# Changing a minibinder against an Agathobacter MarR-type protein

The target is an HTH marR-type domain-containing protein from Agathobacter.

Target sequence: MKEFTPDKYLGHKINRISRSIDRYFDRKRCSKTECIPRSQGMMIGYIMDNQDQNIFQKDIEAKFHLSGATVTNMLKSLEKNGYIVRTPMENDARLKRIELTQKALDHENRVRENIMVIEEAMYEGFSKEEFNMMLGFLDRVIDNMEKLNK

Starting binder: MSRKELLKTIMDLQYDAFAVYNKAKANKNSEDFDFLEGFGAFDGDDDDDDFSFRSMFLALLIVLRRRRQ

In silico complex, binder last:
Amino acid sequence: MKEFTPDKYLGHKINRISRSIDRYFDRKRCSKTECIPRSQGMMIGYIMDNQDQNIFQKDIEAKFHLSGATVTNMLKSLEKNGYIVRTPMENDARLKRIELTQKALDHENRVRENIMVIEEAMYEGFSKEEFNMMLGFLDRVIDNMEKLNK
Amino acid sequence: MSRKELLKTIMDLQYDAFAVYNKAKANKNSEDFDFLEGFGAFDGDDDDDDFSFRSMFLALLIVLRRRRQ
Repeated sequence: MKEFTPDKYLGHKINRISRSIDRYFDRKRCSKTECIPRSQGMMIGYIMDNQDQNIFQKDIEAKFHLSGATVTNMLKSLEKNGYIVRTPMENDARLKRIELTQKALDHENRVRENIMVIEEAMYEGFSKEEFNMMLGFLDRVIDNMEKLNK
Repeated sequence: MSRKELLKTIMDLQYDAFAVYNKAKANKNSEDFDFLEGFGAFDGDDDDDDFSFRSMFLALLIVLRRRRQ
């Protein structure tokens, strides 16, 4: 009777990779005094990348397909913890633009440094051809699951 | 590709992955929901971490597949 070896299953490998990335980010973020939920961190990154224009709550709702109540709670948490300020527009005080504080910019820059560390580590030892083949195989897995769920 | 360009690409992909994740979570009849739920993307969302990198990575596979068409 053959022994079951979970490390030969694609689902197990995907999960282990994802958990390894999570552990790396958790150690880097949660070893400091400033841990925020990843959804809120995603919000900071988006605002930082789009601050050449005014960003409002509705923009975040539309971009991320989140309810108004969910985004309101996230913005309140970010404001309470000093990551954003909300400023009424001069021509319509009901509209509040969202601006990042220096604390948020510092946090996001650290996150992006860690992302680059992880990306460089994952590419180590692969040729371009090998990596592209791996991405192609993952595409086929996604397609198979979509067909299965029809 | 420069480091700045790579980082911008990665960030844009992460935003799209989060959008796909949220849209799928809100539409439990979708194929994206079935894929993500089948790999456990939603299993840890009730705690302090409402969008793990595991969930983002799985949603990113959907994003990357669609961009190659």

All structures and outcomes here are computational predictions, not measurements.

## 1. D50N, F51A, R54E

Binder Asp50 hydrogen-bonds to target Ser39, Phe51 rests against target Met42, and Arg54 meets target Ser18 near Arg19. Are these changes predicted to disrupt association?

Yes, modelled association is disrupted. Asn50 shifts to target Pro37 and Arg38, while Ala51 loses Met42. A loosened loop may outweigh any relief of repulsion from Arg19.

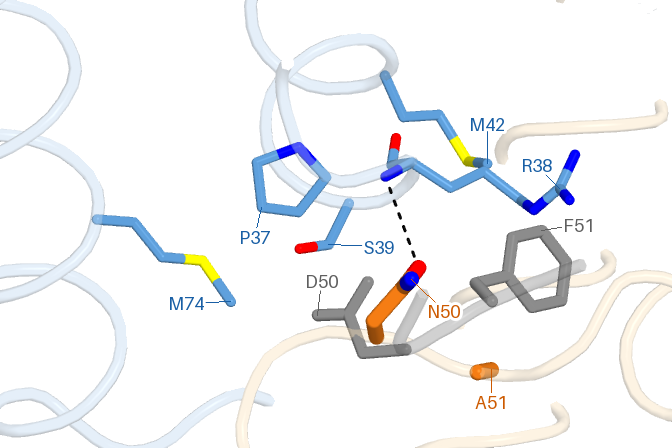
D50N and F51A near target Arg38, Ser39 and Met42, with old side chains gray, new ones orange and target residues blue. The close-ups each come from a single predicted structure, whose polar contacts are dashed; the text goes by what most predictions agree on, which may be fewer bonds.

## 2. D49W, F51L, F53W

Binder Asp49 forms a salt bridge with target Arg38, Phe51 touches target Met42, and Phe53 nestles among target Ile21, Asp22, Phe25 and Arg38. What are these changes likely to do to binding?

Likely diminish it. Trp49 reaches target Pro37, Gln40 and Met74, but Leu51 loses Met42 and Trp53 loses Ile21. The added bulk apparently cannot repay these losses and the broken salt bridge.

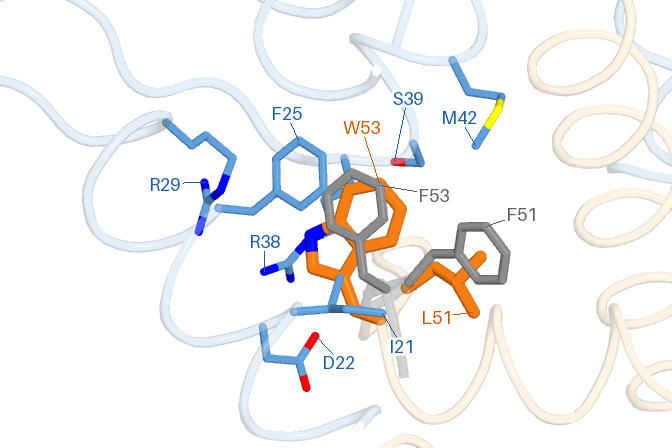
F53W and F51L near target Ile21, Phe25 and Met42.

## 3. F51N, F53W, F57L

Binder Phe51 touches target Met42, Phe53 occupies the target's Ile21 patch, and Phe57 grazes target Ser18. Is this variant a predicted downgrade?

Yes, a downgrade. Asn51 has no lasting contact, and Trp53 keeps only target Phe25 and Arg38. Leu57 still grazes Ser18, so the other two changes are likelier causes.

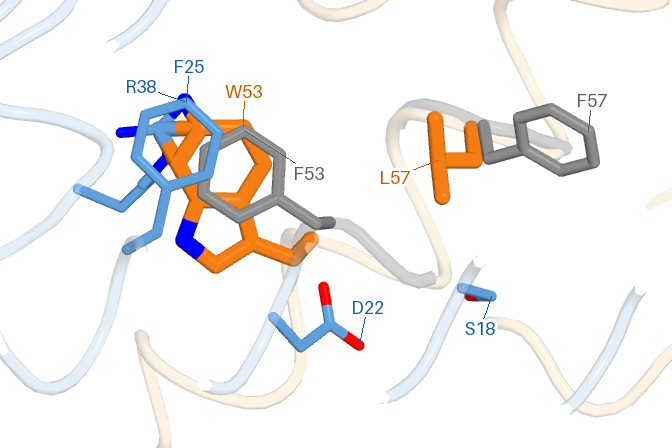
F53W and F57L near target Ser18 and Phe25, with the old binder overlaid on the new pose.

## 4. F35S, F51L, F53A

Binder Phe35, in helix 2, skims target Met145 and Asn149, while Phe51 and Phe53 cover target Met42 and the Ile21 patch. Is predicted binding better or worse after these changes?

Worse. Ser35 loses contact, Leu51 bonds to target Arg38 through its backbone, and Ala53 hardly reaches the target. Lost aromatic packing is a plausible cause.

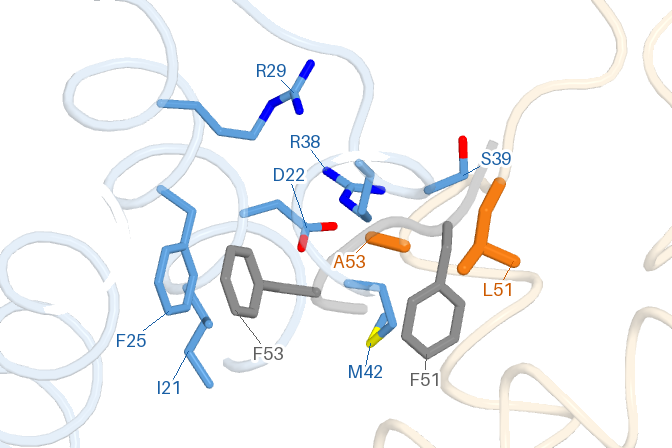
F53A and F51L near target Ile21, Arg38 and Met42.

## 5. Y21F, F57Q

Binder Tyr21 has no stable contact, and Phe57, in helix 3, grazes target Ser18. How should this variant rank against the starting design in predicted binding?

Above it, and both changes carry forward. Phe21 stays out of contact, while Gln57 hydrogen-bonds to Ser18. An amide may suit that hydroxyl better than a ring does, though neither change is tested alone.

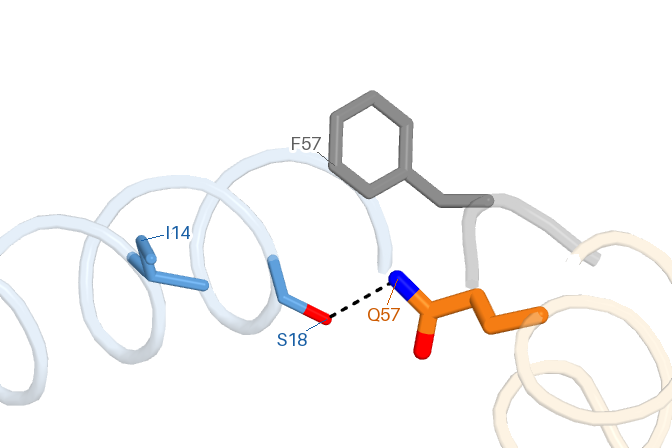
F57Q near target Ile14 and Ser18.

## 6. R3K, Y15V

In binder helix 1, Arg3 pairs with target Glu113 and Glu120, while Tyr15 hydrogen-bonds to target Gly45, Tyr46, Asp49 and Arg112. Are these changes expected to disrupt association?

Yes, predicted association is disrupted relative to the best design so far. Lys3 loses Glu113, and Val15 touches only target Tyr46 and Phe64. Valine probably lacks the reach and polarity to replace tyrosine.

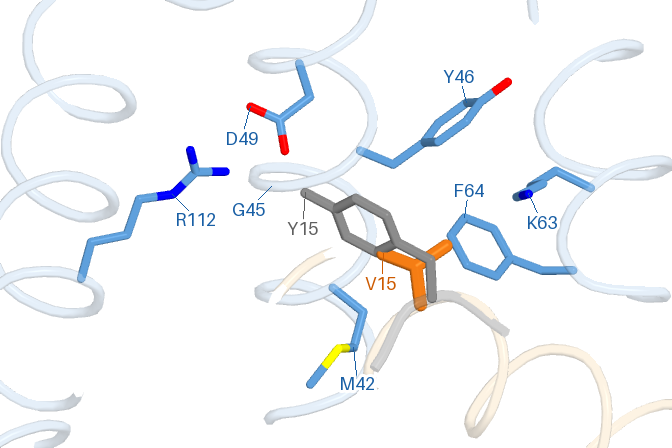
Y15V near target Tyr46, Asp49 and Phe64.

## 7. N22L, F53T

Binder Asn22 hydrogen-bonds to the backbone of target Phe64, and Phe53 contacts target Ile21 and Asp22. What are these changes likely to do to binding?

Likely diminish it greatly. Leu22 touches target Phe64 and Leu66, but its side chain cannot hydrogen-bond, and Thr53 loses Ile21. Either loss could contribute.

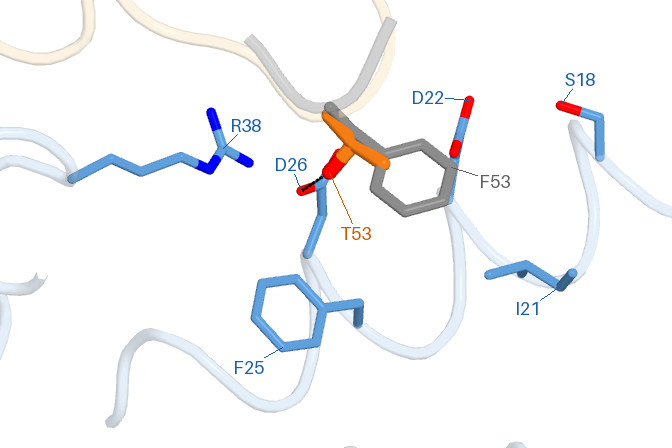
F53T near target Ile21 and Asp22.

## 8. A19Y, R65Y

Binder Ala19 touches target Phe64, and Arg65 lies against target Glu146. Should this variant be considered a predicted downgrade from the best design so far?

No, essentially a lateral move, and it is not kept. Tyr19 adds target His65 and Tyr65 retains Glu146, but binder Asp16 loses its salt bridge to target Lys63. Gains and losses may cancel.

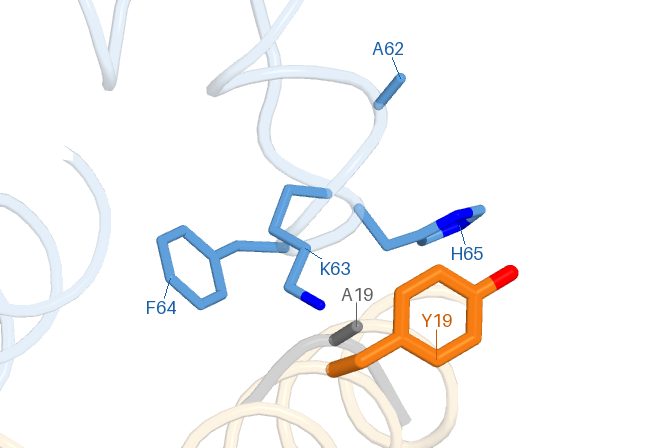
A19Y near target Phe64 and His65.

## 9. Y15W, F51I

Binder Tyr15 hydrogen-bonds around target Asp49, and Phe51 leans on target Arg38 and Met42. Do these changes leave predicted binding better or worse?

Neither; it looks about equal, so the design stays unchanged. Trp15 keeps tyrosine's packing partners and bonds to the Met42 backbone, while Ile51's backbone bonds to Arg38. A large ring with a hydrogen-bond donor seems an adequate substitute at position 15.

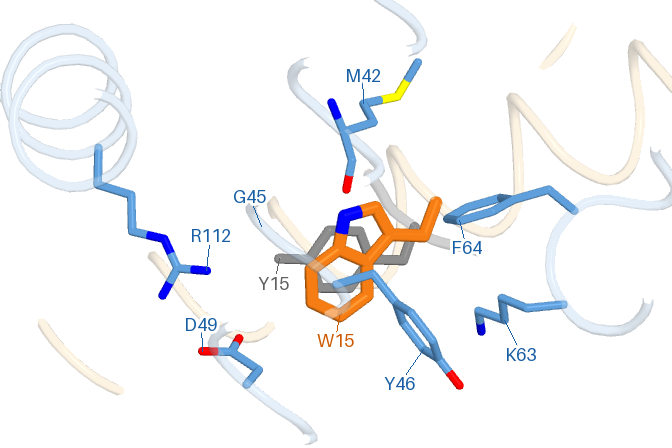
Y15W near target Met42, Tyr46 and Phe64.

## 10. L6R, F53L, R65K

Binder Leu6 touches target Met116, Glu119 and Tyr123, Phe53 meets target Ile21 and Asp22, and Arg65 meets target Glu146. Where should this variant rank in predicted binding?

Level with the best design so far, which stands. Arg6 keeps only Tyr123, Leu53 keeps Asp22, and Lys65 disengages. The contacts do not explain why these losses are tolerated.

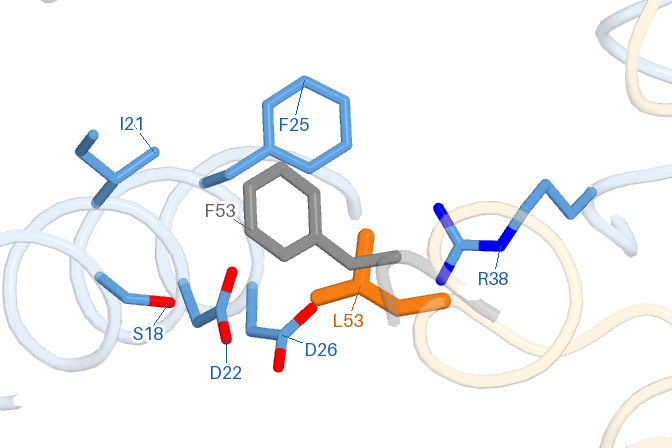
F53L near target Ile21 and Asp22.

## 11. L6R, F51I, R65K

Binder Leu6 lies against target Glu119 and its neighbours, Phe51 against target Arg38 and Met42, and Arg65 against target Glu146. Is this combination predicted to disrupt association?

No, modelled association is essentially unaffected, and nothing carries forward. Arg6 forms a salt bridge with Glu119, and Lys65 retains Glu146. Ile51 loses Met42, but binder Met56 takes up that contact, perhaps compensating.

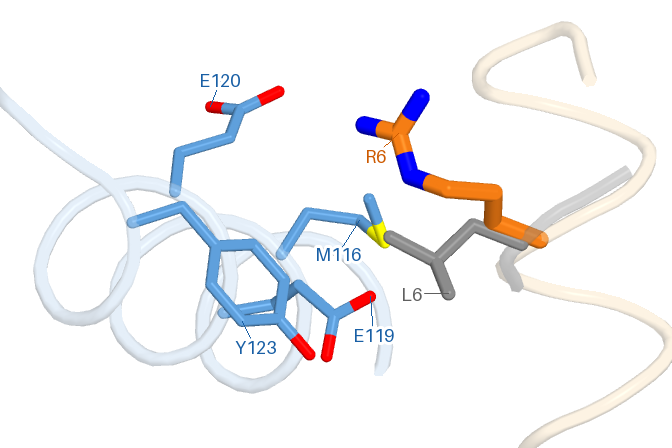
L6R near target Met116, Glu119 and Tyr123.

## 12. Q14R, D34K, F39L

Binder Gln14 touches target Met42. In binder helix 2, Asp34 has no lasting contact and Phe39 brushes target Asn149. What are these changes likely to do to binding?

Likely enhance it, and all three carry forward. Arg14 spans target Met42 and Ile115, while Lys34 and Leu39 make no stable contact. Arginine's long side chain may add enough packing to offset repulsion from nearby target Arg38, though its contribution is not isolated.

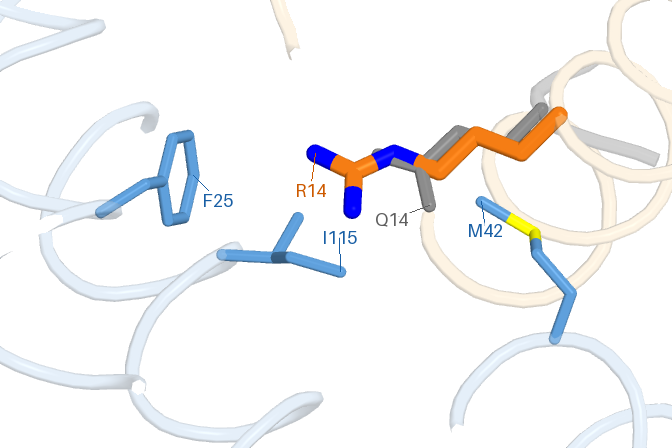
Q14R near target Phe25, Met42 and Ile115.

## 13. L39F, D50N, F53L

Binder Leu39 is out of contact, Asp50 bonds to the backbone of target Arg38, and Phe53 covers the target's Ile21 patch. Is this variant a predicted downgrade from the best design so far?

No, roughly a lateral move, and it is not adopted. Phe39 and Asn50 lack stable contacts, and Leu53 holds target Asp22 and Arg38. A new bond from binder Gln57 to Asp22 may offset the losses.

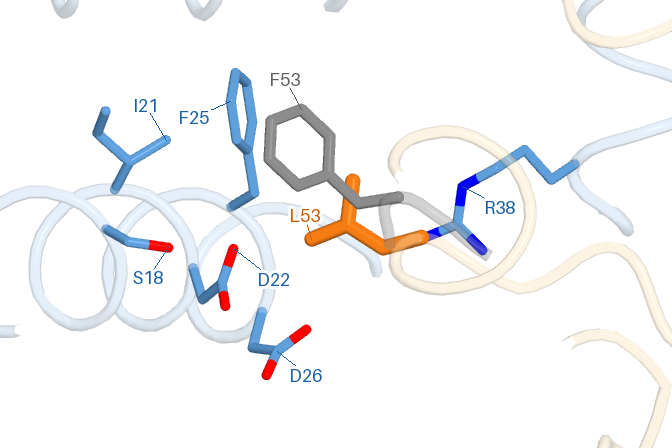
F53L near target Asp22, Phe25 and Arg38.

## 14. R14M, F51W, S52Y

Binder Arg14 spans target Met42 and Ile115, Phe51 engages target Met42 and Arg38, and Ser52 skims Arg38. Is predicted binding better or worse with these changes?

Worse. Met14 loses Ile115, Trp51 disengages, and Tyr52 only brushes target Ser39. Binder Phe53 also loses target Ile21 and Asp22, suggesting that the bulkier loop unsettles its neighbours.

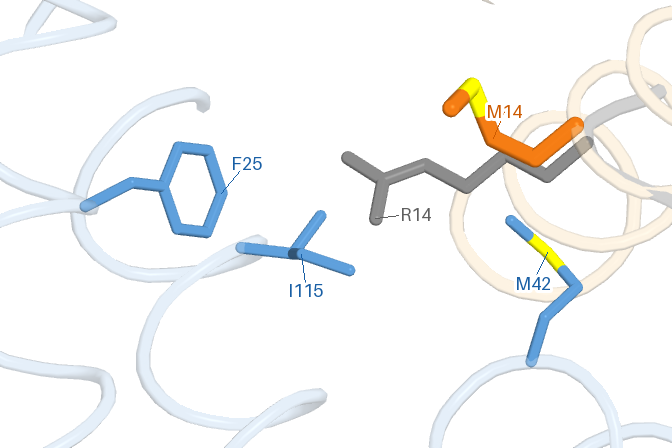
R14M near target Met42 and Ile115.

## 15. R14W, Y15F, A19D

Binder Arg14 touches target Met42 and Ile115, Tyr15 hydrogen-bonds around target Asp49, and Ala19 meets target Phe64. How should this variant rank in predicted binding?

Below the best design so far. Trp14 adds target Phe25 and Asp19 bonds to target His65, but Phe15 makes none of tyrosine's hydrogen bonds. The missing hydroxyl plausibly outweighs those gains.

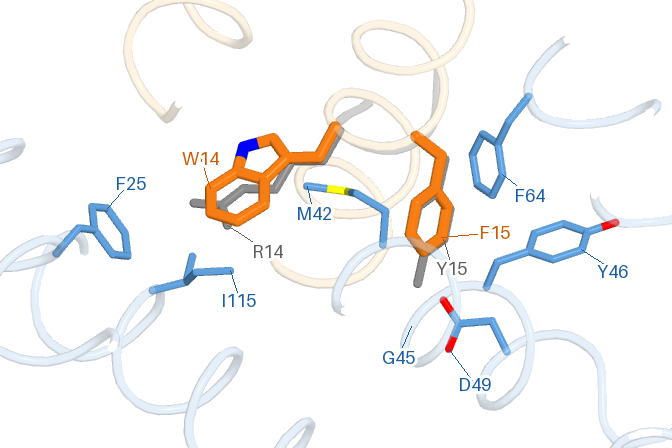
Y15F and R14W near target Phe25, Tyr46 and Asp49.

## 16. R3M, N22Y, D50G

Binder Arg3 pairs with target Glu113 and Glu120, while Asn22 and Asp50 bond to the backbones of target Phe64 and Arg38, respectively. Are these changes expected to disrupt association?

Yes, predicted association is severely disrupted. Met3 forms no salt bridges, Tyr22 touches only target Leu66, and Gly50 loses contact. Removing polar anchors at both ends of helix 1 probably matters most.

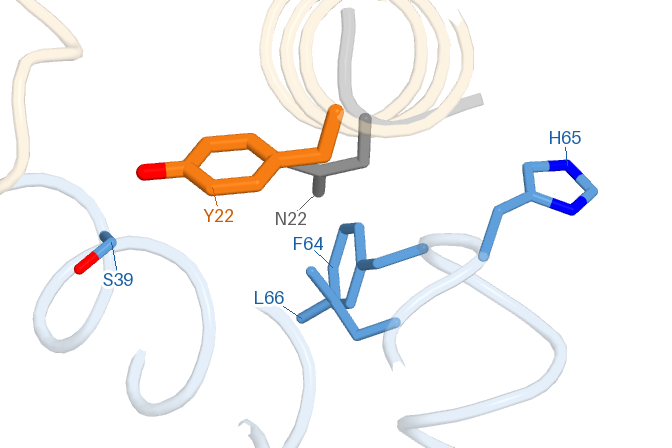
N22Y near target Phe64, His65 and Leu66.

## 17. R3I, N22R

Binder Arg3 bridges target Glu113 and Glu120, and Asn22 fits against the target's Phe64, His65 and Leu66. What are these changes likely to do to binding?

Likely diminish it sharply. Ile3 keeps only target Met116, and Arg22 only Leu66. Binder Asp50 is unchanged here, strengthening the case for the helix 1 anchors without separating their effects.

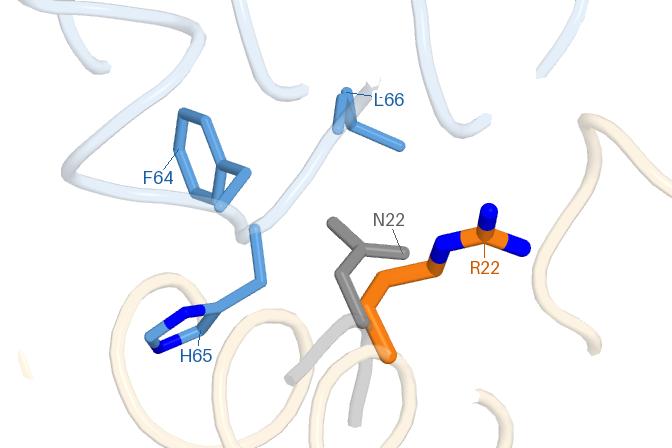
N22R near target Phe64, His65 and Leu66.

## 18. R14M, D50N, Q57V

Binder Arg14 touches target Met42 and Ile115, Asp50 bonds to target Arg38, and Gln57 bonds to target Ser18. Should this variant count as a predicted downgrade?

Yes, a downgrade. Met14 keeps both packing partners, but Asn50 and Val57 disengage. Each lost hydrogen bond is tolerated in another variant, so their combined loss, or removing arginine's charge, may be responsible.

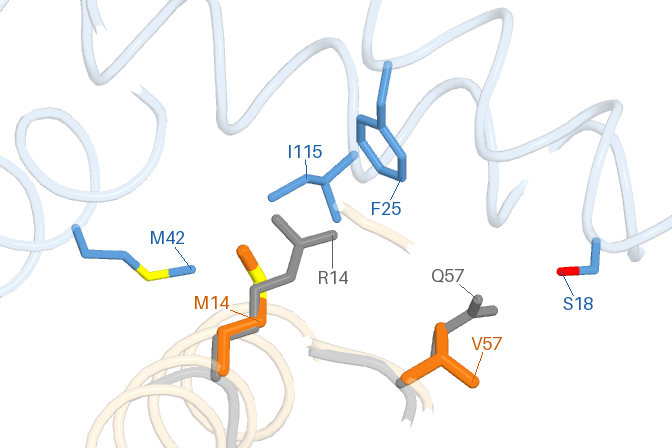
R14M and Q57V near target Ser18, Met42 and Ile115.

## What this target wants from a binder

The best design overall is variant 12, which carries Q14R, Y21F, D34K, F39L and F57Q. It is predicted to bind better than the start, with a confidently modelled interface.

Final binder: MSRKELLKTIMDLRYDAFAVFNKAKANKNSEDFKFLEGLGAFDGDDDDDDFSFRSMQLALLIVLRRRRQ

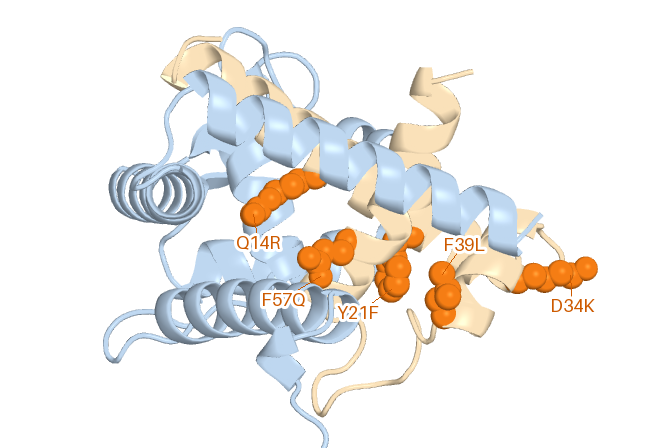
The final complex, with the target pale blue, the binder pale orange and changed side chains as orange spheres.

The predictions favor an interface carried largely by binder helix 1. At position 22 they favor asparagine, a compact amide that bonds to the backbone of target Phe64. Every large drop includes its replacement, though always alongside other changes. Position 3 suits arginine, facing the target's glutamates. Position 15 suits an aromatic hydrogen-bond donor, tyrosine or apparently tryptophan, and position 14 suits arginine reaching target Ile115. Binder Leu7, Ile10, Met11 and Phe18 supply nonpolar packing but are never varied.

In the binder's loop and helix 3, the predictions favor phenylalanine at 51 and 53, with Ile51 or Leu53 tolerated, and polar glutamine at 57 beside target Ser18.

They disfavor variants with tryptophan or small residues at binder positions 51 and 53, and those that strip hydrogen bonds from positions 15 and 22.